# Swapping side chains on a minibinder for a GIY-YIG protein

The target was a GIY-YIG domain-containing protein from Pseudomonadota.

Target sequence: MRERTPCVYILASRPRGTLYIGVTSDLPGRLYQHRNGVTAGFVARYNVQRLVYFETCEAMDGAIAREKQLKRWHREWKLNLIERANPEWNDLASGLGIAEPLSPGD

Starting minibinder: MEELKKRLEELEKEVKELKKKVNPEGMVFPKYAIKLFYRQLEKIREAIEKGDKKKAEFYARKLKNMIDFVEKHVKRLEELANQ

Predicted structure:
């Protein structure tokens, strides 16, 4: 049984590219859905799949509040948050073994 | 299996050394990565105890790749902090 860990996460199409902010209690499962086109919407439409930032939270309420806060930020503030923690814009999912490398069509 | 036990000890040492370099104030996801490393070490140990060489080798290779990724990331953050 996988542990449930509330997270706020940010996906990007490329360094300083299009951003997507989401919340989940199952980051590996959510990334699988995004990368395999199971979930419709913005991520699938704009090929925004690289995990460039995330924060773990103690509870979903905290993660949801953080998600809403980040969605209200100016783009520059979001870019600075990402670059402070991940200056090379690495795909954290593959590097940390959370998800498989991105599929060939990406 | 003796070879895998030695590799486990080497990986444990690498995790401990990397943990010393983690700066909690400026390194949000490296702290989380340390928790993932210890979880992987447990999986390797369990596979060795069960005699499952294939799983032990898989988990050990995965952990080494994760360590290398985080080490590169930490090094980059340190370089930027010194500029």
């Amino acid at each position: 049984m996988r542990e449930r860990t509330p997270c706020v996460y940010i996906l990007a199409s490329r360094p300083r590219g299009t951003l997507y902010i989401g919340v989940t209690s199952d980051l590996p499962g959510r990334l699988y859905q995004h990368r395999n086109g199971v979930t419709a919407g913005f991520v699938a439409r704009y090929n925004v799949q690289r995990l460039v930032y995330f924060e773990t939270c103690e509870a979903m309420d905290g993660a949801i509040a953080r998600e809403k806060q980040l969605k209200r930020w100016h783009r520059e503030w979001k870019l600075n948050l990402i670059e402070r923690a991940n200056p090379e814009w690495n795909d954290l999912a593959s590097g940390l073994g959370i998800a498989e490398p991105l599929s060939p069509g990406d | 299996m003796e070879e895998l036990k030695k590799r486990l000890e080497e990986l444990e040492k690498e995790v401990k050394e990397l943990k010393k370099k983690v700066n909690p104030e400026g390194m949000v996801f490296p702290k989380y990565a340390i928790k993932l490393f210890y979880r992987q070490l447990e999986k390797i140990r369990e596979a060795i105890e069960k005699g499952d060489k294939k799983k032990a080798e898989f988990y050990a290779r995965k952990l080494k790749n994760m360590i290398d990724f985080v080490e590169k990331h930490v090094k980059r953050l340190e370089e930027l902090a010194n500029q």

All structures and binding effects described here were computed, and none has been tested experimentally.

## Around the target's L92, G95 and L96

The first mutant carried F29M, L36V and F69L. In the starting design, our initial reference, F29 on helix 2 rested against the target's F54 and L92, and L36 grazed its L96. F69, on helix 3, lay across the target's N90, L92, G95 and L96. Predicted binding was much weaker, with no reliable placement of the binder. All three replacements were hydrophobic but smaller, suggesting that greasiness alone was not enough.

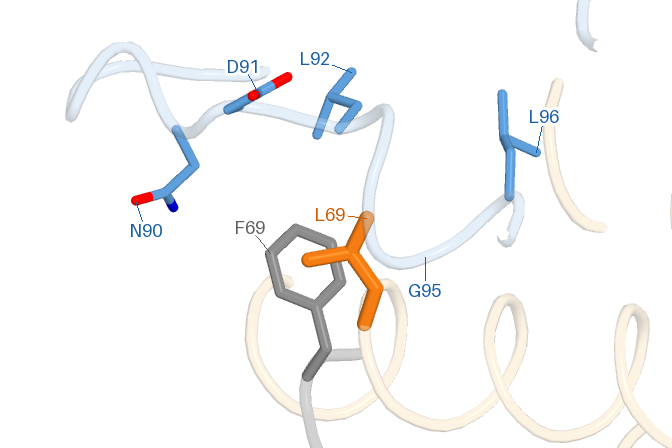
F69L near the target's N90, L92, G95 and L96, with the old side chain in gray, the new one in orange and target residues in blue. Dashes in these pictures mark polar contacts in a single prediction; a bond that most other predictions lack is treated as absent in the text.

F69E and R76E put acids in place of that same helix 3 ring and an arginine salt-bridged to the target's E88. The modelled interaction got far weaker and had no clear geometry. E69 would bring charge against the target's leucines, while E76 could repel E88.

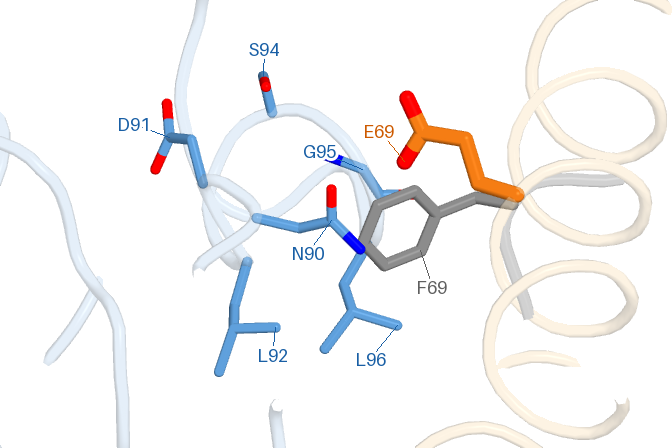
F69E overlaid on the reference pose, beside the target's N90, L92, G95 and L96.

K62T, M66E and F69K ran along helix 3. K62 had hydrogen-bonded to the backbone of the target's G97, M66 had touched its L96, and F69 had covered the neighboring patch. The combination was predicted to be very damaging, leaving no dependable pose. Burying two charges against nonpolar surface was probably costly, and threonine may have been too short to reach G97.

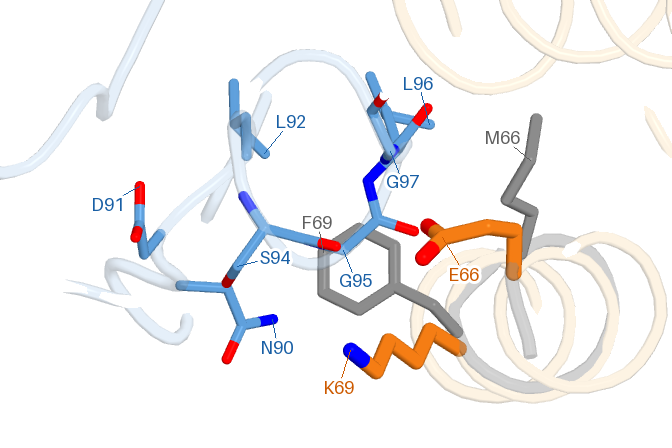
F69K and M66E overlaid on the reference pose, near the target's L92, G95, L96 and G97.

F29R, F69Y and L80W changed both phenylalanines touching the target's L92, along with a leucine resting on its P87. Predicted binding fell sharply, and the binder's position became uncertain. Arginine's charge seemed a poor match for the target's F54 and L92, though the added hydroxyl or bulky tryptophan could also have interfered.

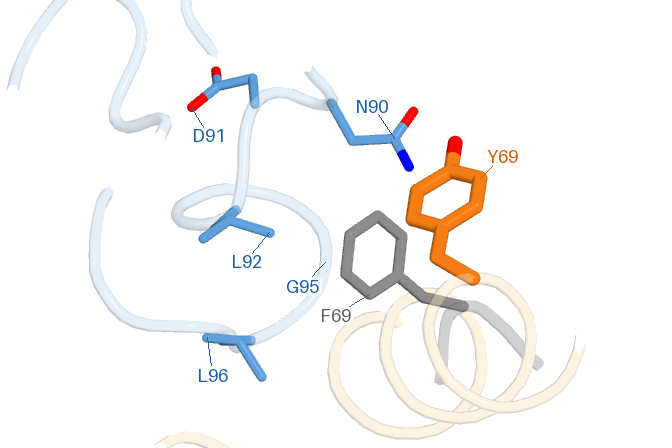
F69Y beside the target's N90, L92, G95 and L96.

## The target's N-terminus and the stretch from A85 to G97

The next mutant combined K5E, R39E and H73F. K5, on helix 1, had no lasting contact, whereas R39 formed a salt bridge with the target's E3. H73 touched the target's N86 and hydrogen-bonded to its A85 backbone. The modelled interaction weakened greatly, with no trustworthy pose. Repulsion between the new E39 and the target's E3 was a plausible cause, but the swaps could not be judged separately.

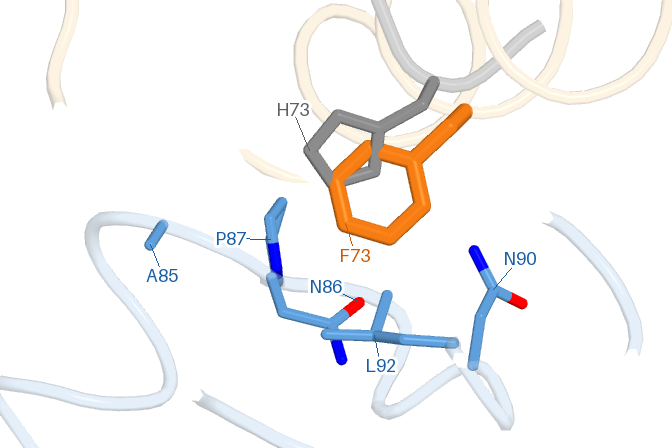
H73F overlaid on the reference pose, near the target's A85, N86 and L92.

G26Q, R39K and M66V altered a loop glycine with no steady contact, the arginine paired with the target's E3, and the methionine on its L96. They were predicted to be tolerated, with little net change, so the reference stayed. The binder sat differently: V66 met the target's L92, G95 and L96, while Q26 and K39 had no stable partners. The new packing may have offset the lost salt bridge.

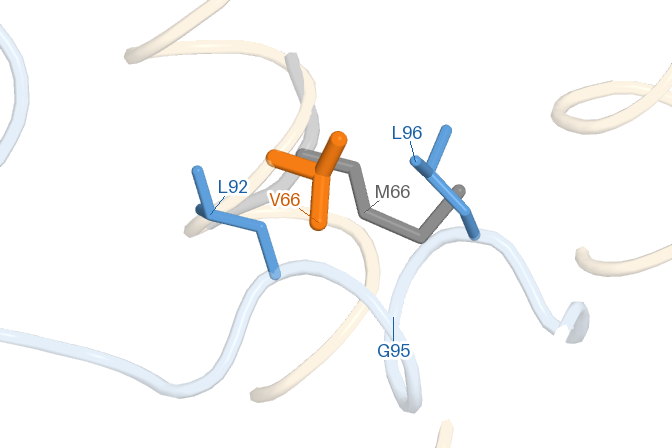
M66V near the target's L92, G95 and L96, with the old binder overlaid on the new pose.

R39Y, H73I and R76Y replaced the binder's polar links to the target's E3, A85 backbone and E88, respectively. Predicted binding was far weaker, and no convincing complex emerged. Giving up all these links together may have cost more than the new side chains could recover through packing.

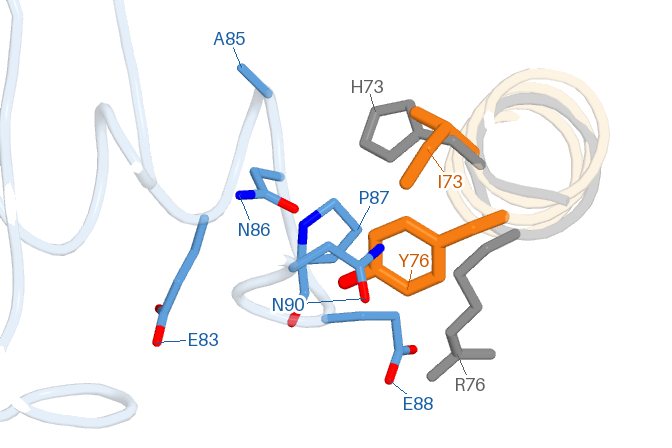
H73I and R76Y overlaid on the reference pose, near the target's A85, N86, P87 and E88.

L36G and K62E removed a light touch on the target's L96 and the lysine bonded to its G97 backbone. This pair was predicted to be highly damaging, with the pose unresolved. Glycine can destabilize a helix, and glutamate cannot donate a hydrogen bond as lysine does, so either might have contributed.

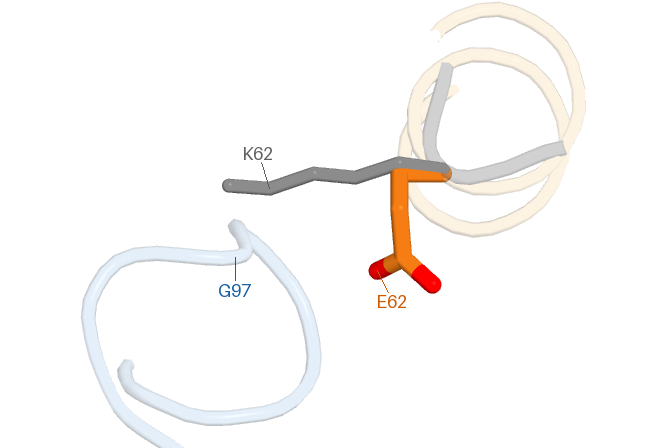
K62E overlaid on the reference pose, beside the target's G97.

M66L and F69Y changed neighboring helix 3 residues that both leaned on the target's L96. The modelled interaction became much weaker, with no well-defined pose. Since valine at 66 had been accommodated earlier, suspicion fell on tyrosine's hydroxyl, which might have been buried without a partner. Leucine's different shape remained another possibility.

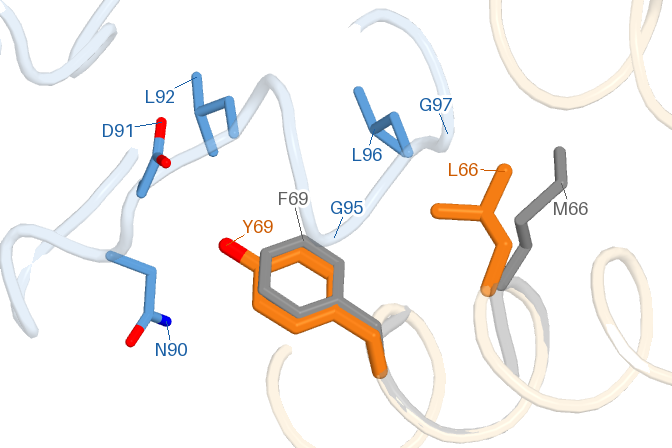
F69Y and M66L overlaid on the reference pose, near the target's L92, G95, L96 and G97.

## The target's F54 strand and its neighbors

V28T and R76G changed a helix 2 valine that skimmed the target's F54 and the arginine paired with its E88. Predicted binding was stronger, and this mutant became the reference. T28 settled against F54, while G76 made no lasting contact. The binder's F29 gained the target's G95 and Y32 gained its T5 and L96, although F69 lost L96. A closer fit of helix 2 may have outweighed the missing salt bridge.

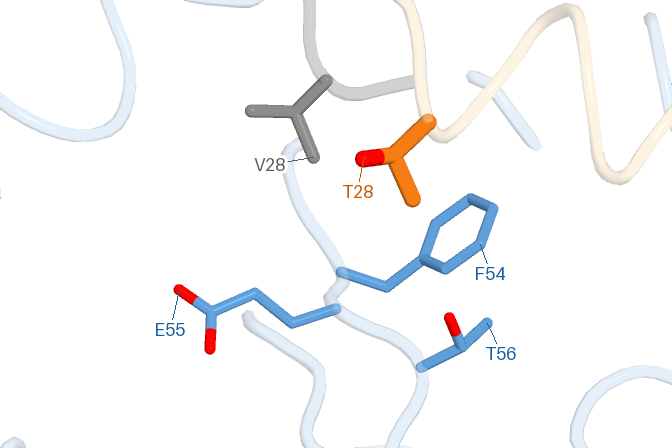
V28T beside the target's F54, E55 and T56.

On this background came F29I, F37H and F69T. F29 now touched the target's F54, L92, G95 and L96, F37 brushed its G95, and F69 spanned its N90, L92, S94 and G95. The set was predicted to be severely damaging and gave no reliable pose. Short, branched side chains probably could not cover the surface that F29 and F69 had.

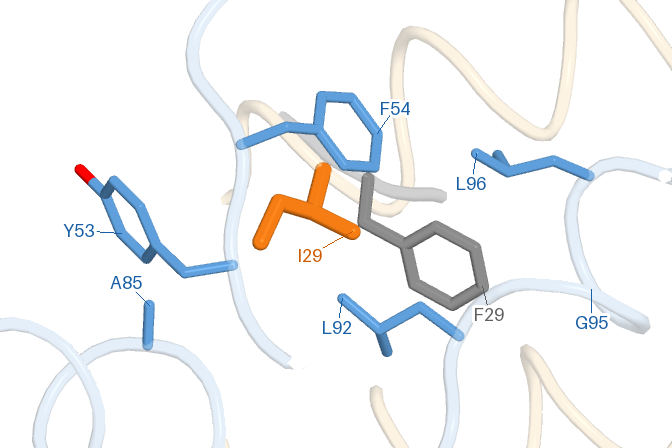
F29I near the target's F54, L92, G95 and L96.

F29R and F69L again replaced both rings that shared the target's L92 and G95. The modelled interaction got far weaker, leaving the binder's placement in doubt. Each swap had appeared in an earlier unfavorable mutant, consistent with a patch that suited neither a buried charge nor reduced coverage.

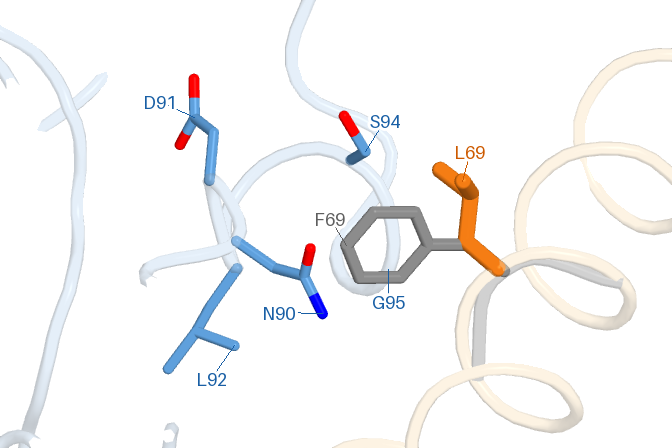
F69L overlaid on the reference pose, beside the target's N90, L92, S94 and G95.

F29Y, Y32W and K62T followed. F29 and Y32 both contacted the target's F54 and L96, with Y32 also reaching its T5, and K62 bonded to its G97 backbone. Predicted binding dropped steeply, without a credible pose. Enlarging two nearby aromatics may have crowded F54, and the shorter residue at 62 could have added to the loss.

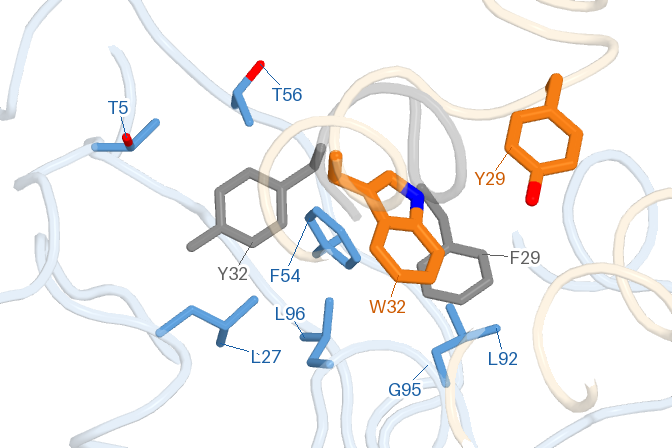
Y32W and F29Y overlaid on the reference pose, near the target's T5, F54, L92 and L96.

A33N and L36F enlarged two helix 2 residues: an alanine just reaching the target's G95 and L96, and a leucine against its L96. The modelled interaction was much weaker and its geometry uncertain. Asparagine may have been too polar for that spot, or phenylalanine too large at 36.

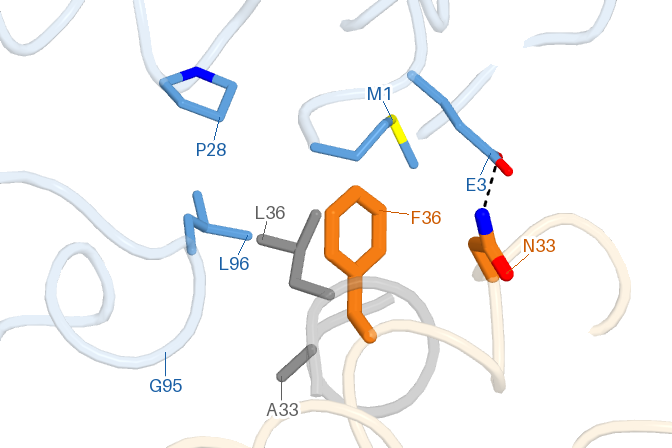
L36F and A33N near the target's P28, G95 and L96.

Another mutant combined F29Q, A33F and G76R. F29 had covered the target's F54, L92, G95 and L96, A33 had only skimmed the last two, and G76 had no steady partner. The swaps were predicted to be advantageous and were carried into a new reference.

Q29 stayed against the target's F54 and hydrogen-bonded to its backbone, while F33 covered F54, G95 and L96. The restored R76 recovered its salt bridge with the target's E88. Elsewhere, the binder's Y32, K35 and F69 gained the target's T56, T5 and D91, respectively, and K62 lost its hydrogen bond. The ring at 33 seemed to take over the hydrophobic role from one helical turn away, freeing position 29 for a polar contact.

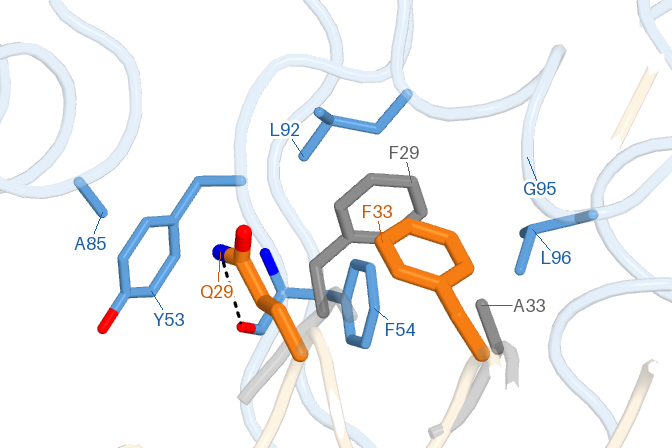
F29Q and A33F beside the target's F54, L92, G95 and L96.

## Along the target's N90 to L96

F69R and V70L changed the ring lying over the target's N90, D91, L92, S94 and G95, and a valine at the edge of G95. Predicted binding was far weaker, with no settled pose. Arginine might have paired with the target's D91, but any such benefit apparently did not offset the loss of the ring or possible crowding from L70.

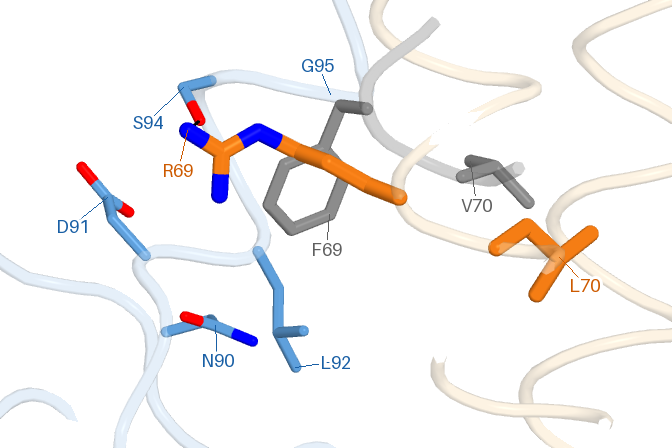
F69R and V70L near the target's N90, D91, L92 and G95.

L36H, F37H and H73F came next. L36 had contacted the target's P28 and L96, F37 had grazed its G95, and H73 now lay against its N86 and L92. The modelled interaction got stronger, making this the reference.

Both new histidines kept their predecessors' contacts, and F73 touched just the target's L92. The binder's Y32 gained the target's C7 and L27, while L77 moved from its P87 to its A85. Phenylalanine may have suited L92 better than histidine did, though the gain could not be assigned to one swap. H73F and F37H had each appeared in a much weaker mutant, so their companions or background evidently mattered.

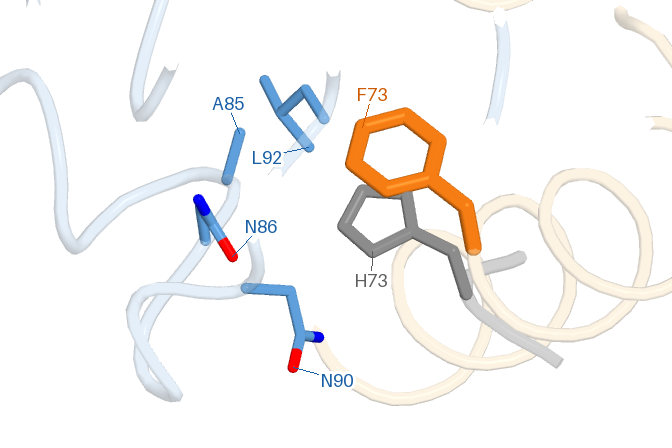
H73F near the target's A85, N86, N90 and L92.

## What this target wants from a binder

That last reference was the best design overall, with far stronger predicted binding than the start and a confidently modelled interface. It carried V28T, F29Q, A33F, L36H, F37H and H73F, with R76 restored.

Final minibinder: MEELKKRLEELEKEVKELKKKVNPEGMTQPKYFIKHHYRQLEKIREAIEKGDKKKAEFYARKLKNMIDFVEKFVKRLEELANQ

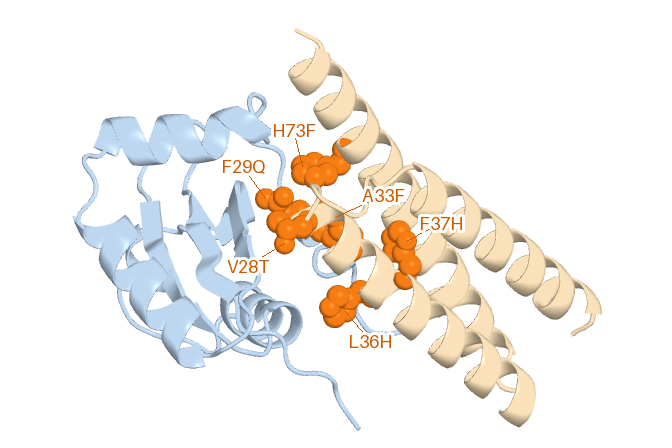
The final complex, with the target in pale blue, the binder in pale orange and side chains that differ from the start as orange spheres.

The predictions favored aromatic coverage of the target's F54, L92, G95 and L96, supplied by the binder's Y32, F33, F69 and F73, with M66 alongside. Y32 also reached across to the target's T5, C7, L27 and T56. Every mutant that replaced F69 had much weaker predicted binding, even with tyrosine, although none changed it alone.

Around that core, the models favored polar side chains with specific partners: Q29 for the target's F54 backbone, K35 and R39 for its E3 and T5 region, and R76 for its E88, though that salt bridge was not essential. Small T28 fitted beside the target's F54, histidine at 36 against its P28 and L96, and leucines at 77 and 80 on its A85 and P87.

The predictions argued against charges on the hydrophobic patch, acids facing the target's E3 or E88, and giving up the ring at 29 without supplying another nearby. Because swaps always came in groups, these preferences are best supported as combinations.